# Antibody Fv Recognition of an FAD-Dependent Oxidoreductase

The target is an FAD-dependent pyridine nucleotide-disulfide oxidoreductase from Streptosporangiales.

Target sequence, possibly a single domain: MALIERECVRQLLESSDPEAALVFVRGDCMVLSEDRIDDEHRRLVVARRRDLDRFLGGGTITEQQVDLLAERLDNAVRDLGA

Starting Fv, numbered sequentially along each chain: VH: QVQLVQSGAEVKKPGASVKVSCKASGYTESFYIIHWVRQAPGQGLEWVGWIDDFLDRTFYAQKFRGRVTMTRDTSISTAYMELSRLRSDDTAVYYCARGDQEKHGSGFEYWGRGTLVTVSS VL: QAVLTQPPSVSGAPGQRVTISCTGSSSNSGFRKYVHWYQQLPGTAPKLLIYGNDNRPSGVPDRFSGSKSGTSASLAITGLQAEDEADYYCQSTDFSERATVFGGGTQLTVL

Predicted complex (target, then binder):
């Protein structure tokens, strides 16, 4: 079972806040705006919206990009002990 | 099959820098985290940091911040670790390592053979 | 900061069972999910022996087993053989710290 699901990644990609963050908390993935990120959540950040800009370019988000990002972020959290 | 091929041994003087390479081969996946781990003679394993080749992110152990830089060249599937302002206690074998993508909490299944870096005056 | 403590050495006779402990420091970083174990023969890179607390990679004999409870983990080796003489390291990675840590290592001697 994936730890980082497609819908969570889509929520991050659709955020207009470049500082919005995808966090992994107690087995759940969620997207928080910058003003909702306290010290505890900050340590659990997987990626911020702005981190994806170089990867995506400026085009519309495709389903293949969502799948790829979900796979990559899922691999990263697993490598980091999640 | 993943293989991590590291650059050859280096001999350096104190104050110099060294750059060790780690090339992934036998597997075409281009998005993974590479960890660097060192081992001084007769000592245990010491984690140096990691580089995420997808998001261009690095994280370094506190002991090495300010002296280590990890980079990568995705076109040749190679990660690099550069350590500056070398001291004699940086003498160690430097390993690159990564996990297996298909396993939760996989540990480091793939290791390079290590690169001996000797720092002597 | 998390610290993993291992005994510096253990020994056993051929055919016997030995255990190697790995305990977390008092840093109380919450629940660590996974502890891994590595075997290192002299002059070689570490080899993954147990991952995710109790899983054996393909090719690792079933006489090696792992367990974990709270901040303590154990590697058990049954039917001890001469080729088991090596250094053994535990490792854990804490997602919230973005860092990995190794234990200090345990030298296993087979008598």
């Amino acid at each position: 079972m994936a730890l980082i699901e497609r819908e969570c990644v889509r929520q991050l990609l659709e955020s207009s806040d470049p500082e919005a963050a995808l966090v992994f908390v107690r087995g759940d993935c969620m997207v928080l705006s910058e003003d909702r990120i306290d010290d505890e959540h900050r340590r659990l950040v997987v990626a911020r919206r702005r981190d994806l800009d170089r990867f995506l370019g400026g085009g519309t988000i495709t389903e293949q990009q969502v799948d790829l990002l979900a796979e990559r972020l899922d691999n990263a959290v697993r490598d980091l002990g999640a | 099959q993943v293989q991590l091929v590291q650059s050859g041994a280096e001999v350096k003087k104190p104050g110099a820098s060294v750059k060790v390479s780690c090339k992934a081969s036998g597997y075409t996946e281009s998005f993974y985290i590479i960890h660097w781990v060192r081992q001084a003679p007769g000592q245990g394993l010491e984690w140096v940091g990691w580089i995420d080749d997808f998001l261009d992110r690095t994280f370094y152990a506190q002991k090495f911040r300010g002296r280590v830089t990890m980079t990568r060249d995705t076109s040749i599937s190679t990660a690099y670790m550069e350590l500056s302002r070398l001291r004699s206690d940086d003498t160690a074998v430097y390993y690159c390592a990564r996990g297996d993508q298909e396993k939760h909490g996989s540990g480091f299944e793939y290791w390079g053979r290590g690169t001996l870096v000797t720092v002597s005056s | 900061q998390a610290v993993l403590t291992q005994p510096p050495s253990v020994s056993g006779a051929p055919g016997q069972r030995v255990t190697i402990s790995c305990t977390g420091s008092s840093s109380n970083s919450g629940f660590r999910k996974y502890v891994h174990w590595y075997q290192q023969l002299p002059g070689t890179a570490p080899k993954l022996l147990i991952y995710g607390n109790d899983n054996r990679p393909s090719g690792v004999p079933d006489r090696f087993s792992g367990s974990k409870s709270g901040t303590s983990a154990s590697l058990a080796i049954t039917g001890l053989q001469a080729e088991d003489e090596a250094d053994y390291y535990c490792q854990s990675t804490d997602f919230s710290e973005r860092a990995t840590v190794f234990g200090g290592g345990t030298q296993l001697t087979v008598l």

All structures and binding outcomes here are computed predictions, not measurements.

## Round 1

The mutations are VH F54L + VL T93I + VL E97A. VH F54 rests against target F55, L69 and R72, VL T93 meets target L80 and G81, and VL E97 grazes target R43.

Predicted association is disfavored relative to the starting design, which remains the template. No reliable pose emerges. Leucine may fill the phenylalanine's site poorly, though any of the mutations could be responsible.

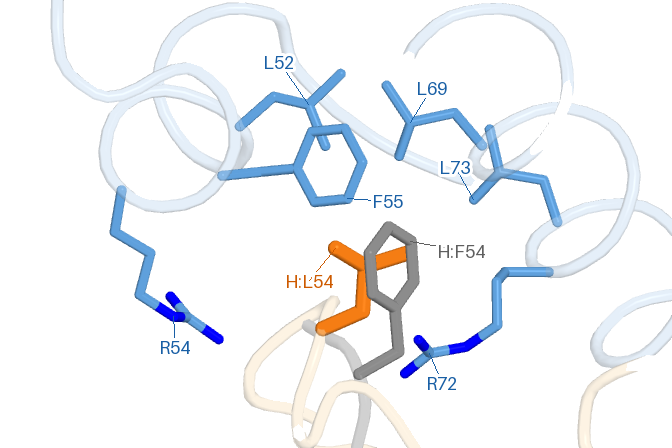
VH F54L near target F55, L69 and R72, with the old side chain gray, the new one orange and target residues blue. Each close-up shows one of several predicted models, with close polar atoms joined by dashes; the text follows the consensus of the predictions, so the two can differ.

## Round 2

VH F54D + VH Q101N + VL D94A changes the same phenylalanine, a glutamine lying against target N75, and an aspartate skimming target L80.

Predicted binding gets worse, and the model cannot place the Fv with confidence. One plausible cost is putting a carboxylate beside nonpolar target F55 and L69.

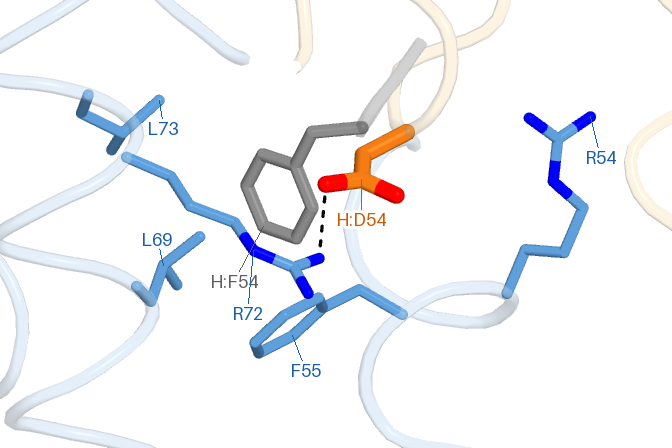
VH F54D near target F55, L69 and R72.

## Round 3

Next comes VH F31W + VH Q101L + VL R98E. VH F31 and Q101 lean on target R72 and N75 respectively, while VL R98 hydrogen-bonds to the backbone of target V45.

The set is expected to make a looser binder, and its pose is uncertain. Glutamate cannot replace arginine as a hydrogen-bond donor, which may contribute.

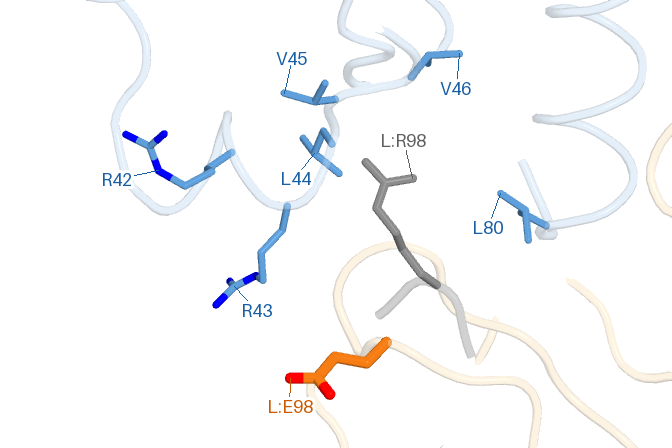
VL R98E, superimposed on the template's pose, near target R43, L44 and V45.

## Round 4

VH Q101H + VL T93S + VL R98K revisits the residues that meet, in turn, target N75, target L80 and G81, and the target V45 backbone.

Predicted association is strongly favored over the template, and this variant becomes the new template. VH H101 keeps the packing with target N75, and VL S93 retains target L80 but not G81. VL K98 hydrogen-bonds to the backbone of target R43. Smaller polar VL side chains may let the loop settle better, but the gain cannot be assigned to one mutation.

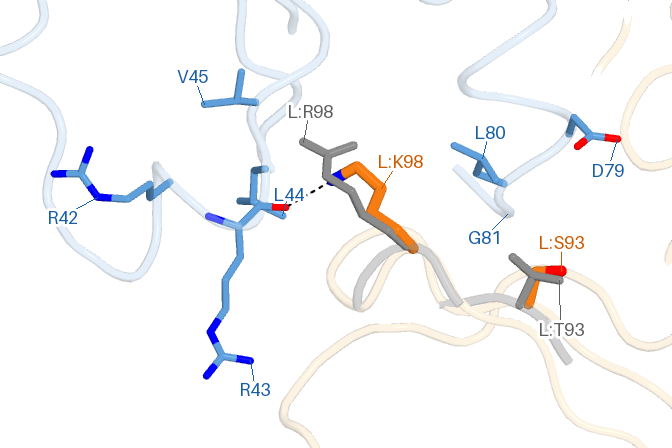
VL R98K + VL T93S near target R43, V45 and L80.

## Round 5

The mutations are VH H35K + VH D53Q + VH D56Y. VH H35 hydrogen-bonds to target D79, and both aspartates only brush target R54.

Predicted binding stays about where it was, so the template stands. VH K35 forms a salt bridge with target D79, VH Q53 has no lasting contact, and VH Y56 remains marginal. VL K98 gains packing against target L80. The cost of stripping water from the charges may offset the new bridge.

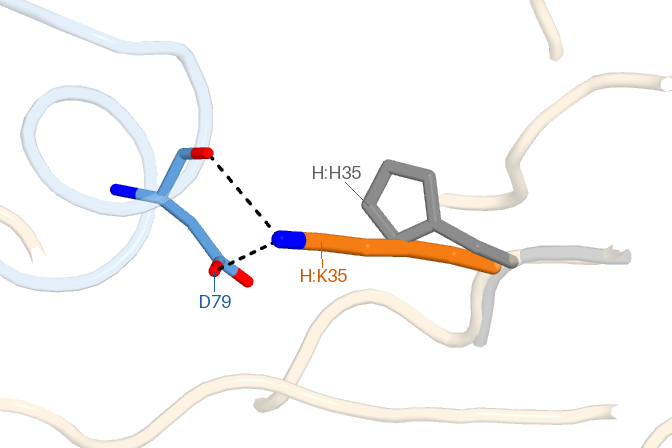
VH H35K beside target D79.

## Round 6

This round tests VH H104E + VL K33R + VL F95M. VH H104 hydrogen-bonds to target R78, and VL K33 grazes target G81 and A82. VL F95 nestles among target F24, L44, V77, L80 and A82, with a main-chain hydrogen bond to L80.

The modelled binder is looser than the template. VH E104 loses the hydrogen bond, while VL R33 stays peripheral. VL M95 keeps the main-chain bond but packs against only target F24 and V77. VH I33 and H101 gain hydrogen bonds to target D79, and VH F54 loses one to target R54. Methionine probably fills the hydrophobic site less fully than a ring.

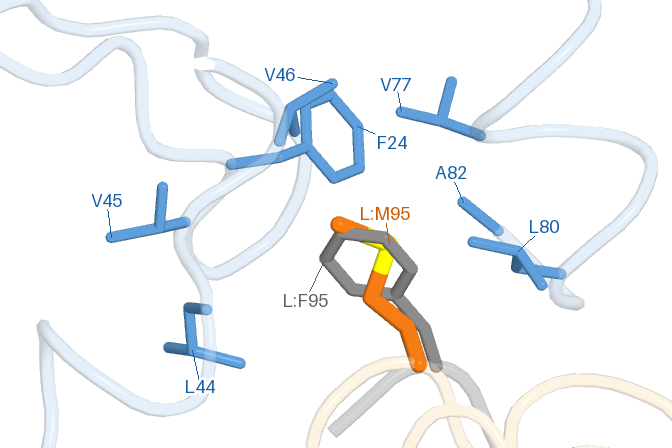
VL F95M among target F24, L44, V77 and L80.

## Round 7

VH F31T + VH D56Y + VL S96W replaces the ring on target R72, the aspartate brushing target R54, and a serine grazing target R43 and L44.

Computed association is disfavored relative to the template. VH Y56 now packs against target R54 and VL W96 against target E40, R43 and L44, but VH T31 scarcely reaches target R72. The added peripheral contact may not repay the lost ring.

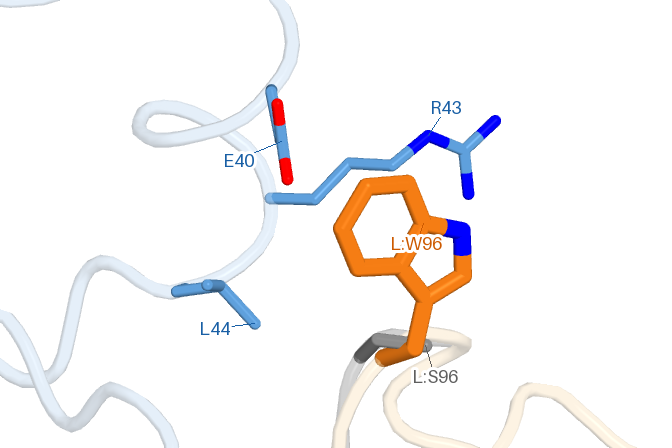
VL S96W beside target E40, R43 and L44.

## Round 8

The mutations are VH I33F + VH D53L + VL D94P. VH I33 sits against target A76, D79 and L80. VH D53 and VL D94 lightly touch target R54 and L80 respectively.

Predicted binding gets better, and all three mutations enter the template. VH F33 keeps its packing partners and adds a backbone hydrogen bond with target D79, while VH L53 and VL P94 make little or no contact. VH H101 gains a hydrogen bond to target D79. Target L80 gains packing from VL K98 but loses its main-chain bond with VL F95. The larger ring may cover the helix better, and proline may stiffen CDR-L3.

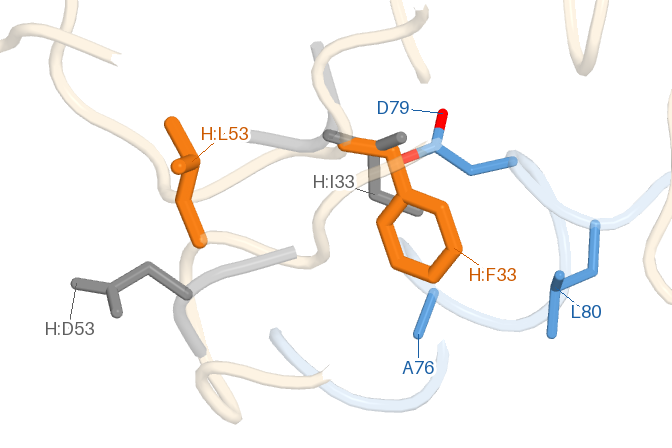
VH I33F + VH D53L, with target A76, D79 and L80.

## Round 9

VH F31A + VH D52N + VH S106A alters the ring on target R72, an aspartate without steady contact, and a serine skimming target R78, D79 and G81.

A far looser binder is predicted, with no dependable pose. Losing an aromatic face against arginine is a possible cause.

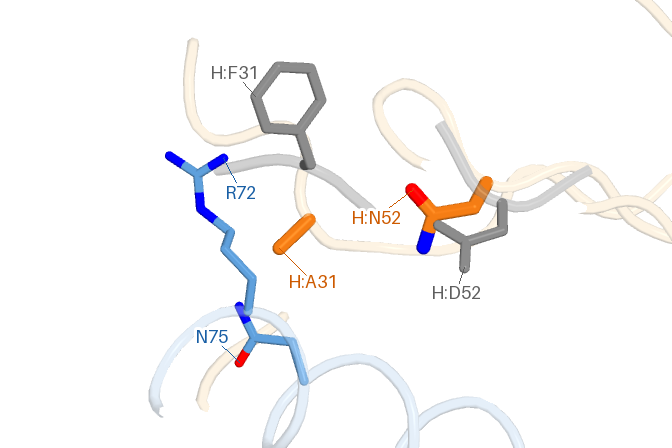
VH F31A + VH D52N, superimposed on the template's pose, with target R72 and N75.

## Round 10

Next is VH S30T + VH F31N + VH R57K. VH S30 has no stable partner, VH F31 covers target R72, and VH R57 hydrogen-bonds to the backbone of target V46.

Modelled association is disfavored relative to the template. VH T30 grazes target R72, and VH N31 still packs there. VH K57 switches to a salt bridge with target D51, and VL F95 loses its packing with target V46. A weaker hold on that strand may outweigh the new charge pair.

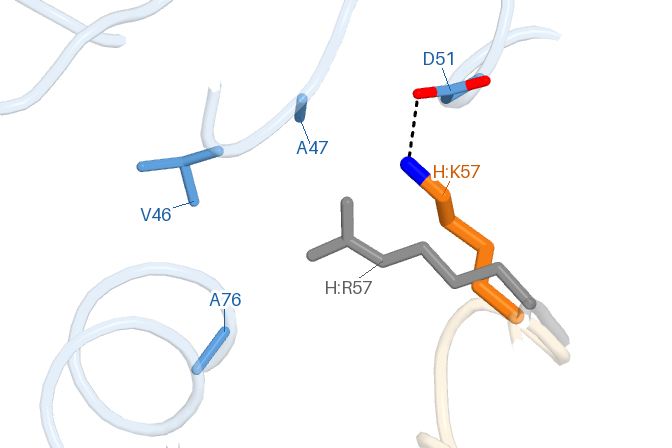
VH R57K near target V46 and D51.

## Round 11

In VH E29W + VH F54V + VH R57F, only the glutamate lacks a steady partner. VH F54 meets target F55, L69 and R72 and makes a backbone hydrogen bond with target R54, while VH R57 holds target V46.

Predicted binding gets much worse, and the pose is unresolved. Valine offers less surface than a ring, and a phenyl side chain cannot replace arginine's hydrogen bond, so both may contribute.

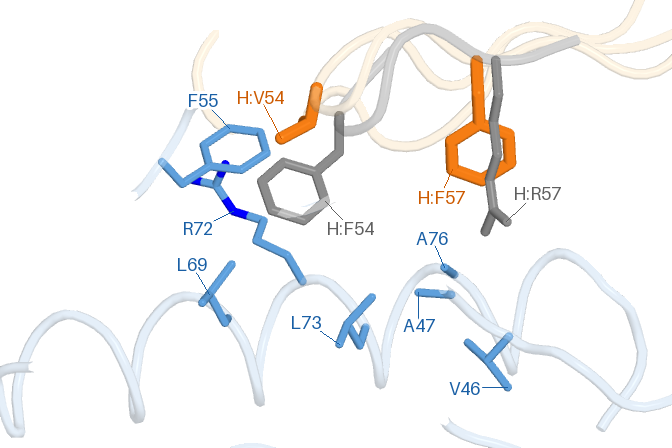
VH R57F + VH F54V, superimposed on the template's pose, near target V46, F55 and L69.

## Round 12

The mutations are VH S30T + VL S96A + VL E97D. VL S96 brushes target R43 and L44, and the others make no persistent contact.

These are expected to loosen binding relative to the template. The contacts are essentially unchanged and do not explain the result.

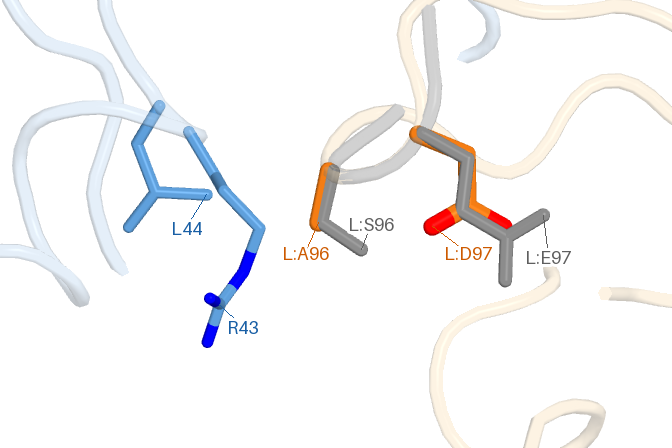
VL S96A + VL E97D near target R43 and L44.

## Round 13

This round tests VH F31L + VH L55G + VL F95L. VH F31 lies on target R72, and VH L55 meets target F55 and makes a backbone hydrogen bond with target R54. VL F95 contacts target F24, L44, V46, V77 and L80.

Predicted association is strongly disfavored, and no trustworthy pose results. Shrinking three packing side chains together probably sacrifices too much nonpolar contact, and glycine may make CDR-H2 more mobile.

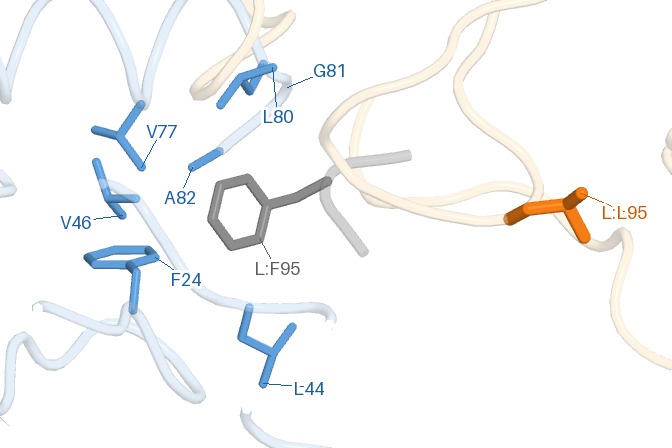
VL F95L, superimposed on the template's pose, among target F24, L44, V46, V77 and L80.

## Round 14

VH F31N + VL K33N + VL P94D replaces the ring on target R72, the lysine grazing target G81 and A82, and the proline grazing target L80.

Computed binding gets much worse. Yet VH N31 still packs against target R72, VL N33 adds a main-chain hydrogen bond with target G81, and VL D94 stays marginal. These contacts do not explain the drop, though lost aromatic character or loop rigidity might.

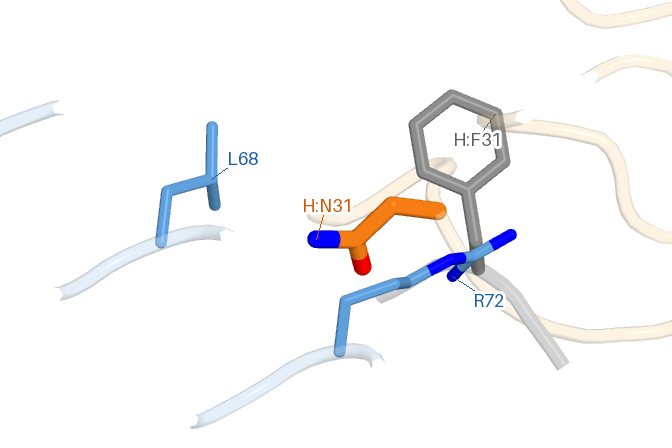
VH F31N beside target L68 and R72.

## Round 15

The mutations are VH F33Y + VH R57S + VH G105N. VH F33 covers target A76, D79 and L80, VH R57 bonds to the target V46 backbone, and VH G105 skims target R78 and D79.

The binder is predicted to be far looser than the template and cannot be placed reliably. Serine is probably too short to reach the strand, and tyrosine's hydroxyl may crowd the helix.

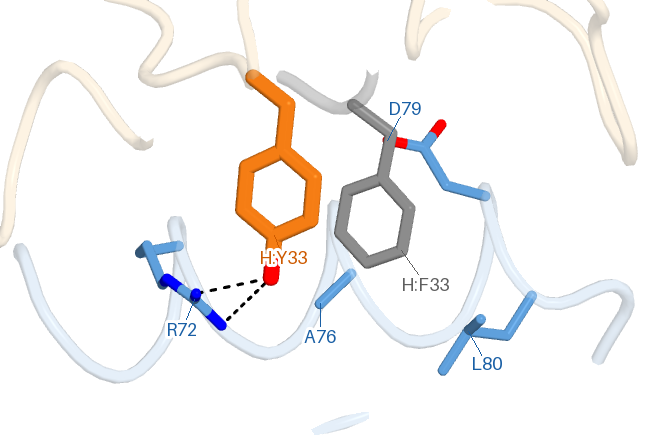
VH F33Y near target A76, D79 and L80.

## What the predictions favor

The best design comes from round 8 and carries VH I33F + VH D53L + VH Q101H + VL T93S + VL D94P + VL R98K. It is predicted to bind far better than the start, with moderate confidence in the modelled interface.

Final Fv: VH: QVQLVQSGAEVKKPGASVKVSCKASGYTESFYFIHWVRQAPGQGLEWVGWIDLFLDRTFYAQKFRGRVTMTRDTSISTAYMELSRLRSDDTAVYYCARGDHEKHGSGFEYWGRGTLVTVSS VL: QAVLTQPPSVSGAPGQRVTISCTGSSSNSGFRKYVHWYQQLPGTAPKLLIYGNDNRPSGVPDRFSGSKSGTSASLAITGLQAEDEADYYCQSSPFSEKATVFGGGTQLTVL

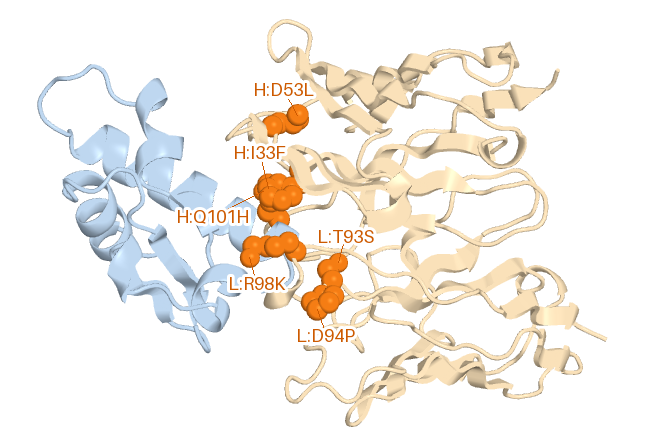
The final complex, with the target pale blue, the binder pale orange and side chains that differ from the start as orange spheres.

Because no mutation is tested alone, each preference is an inference. The predictions favor aromatic packing: VL F95 among target F24, L44, V46, V77 and L80; VH F54, supported by L55, at target F55; VH F31 on target R72; and VH F33 and W50 on the helix bearing target L80.

Around this core, they favor hydrogen-bonding side chains. Long, basic VH R57 and VL K98 reach the target backbone, the first at V46 and the second at R43 and V45, while VH H101 engages target N75 and D79.

They argue against shrinking the rings at VH 31, VH 54 and VL 95, replacing VH R57, or putting an acid at VL 98. An extra salt bridge or more peripheral packing does not ensure better predicted binding.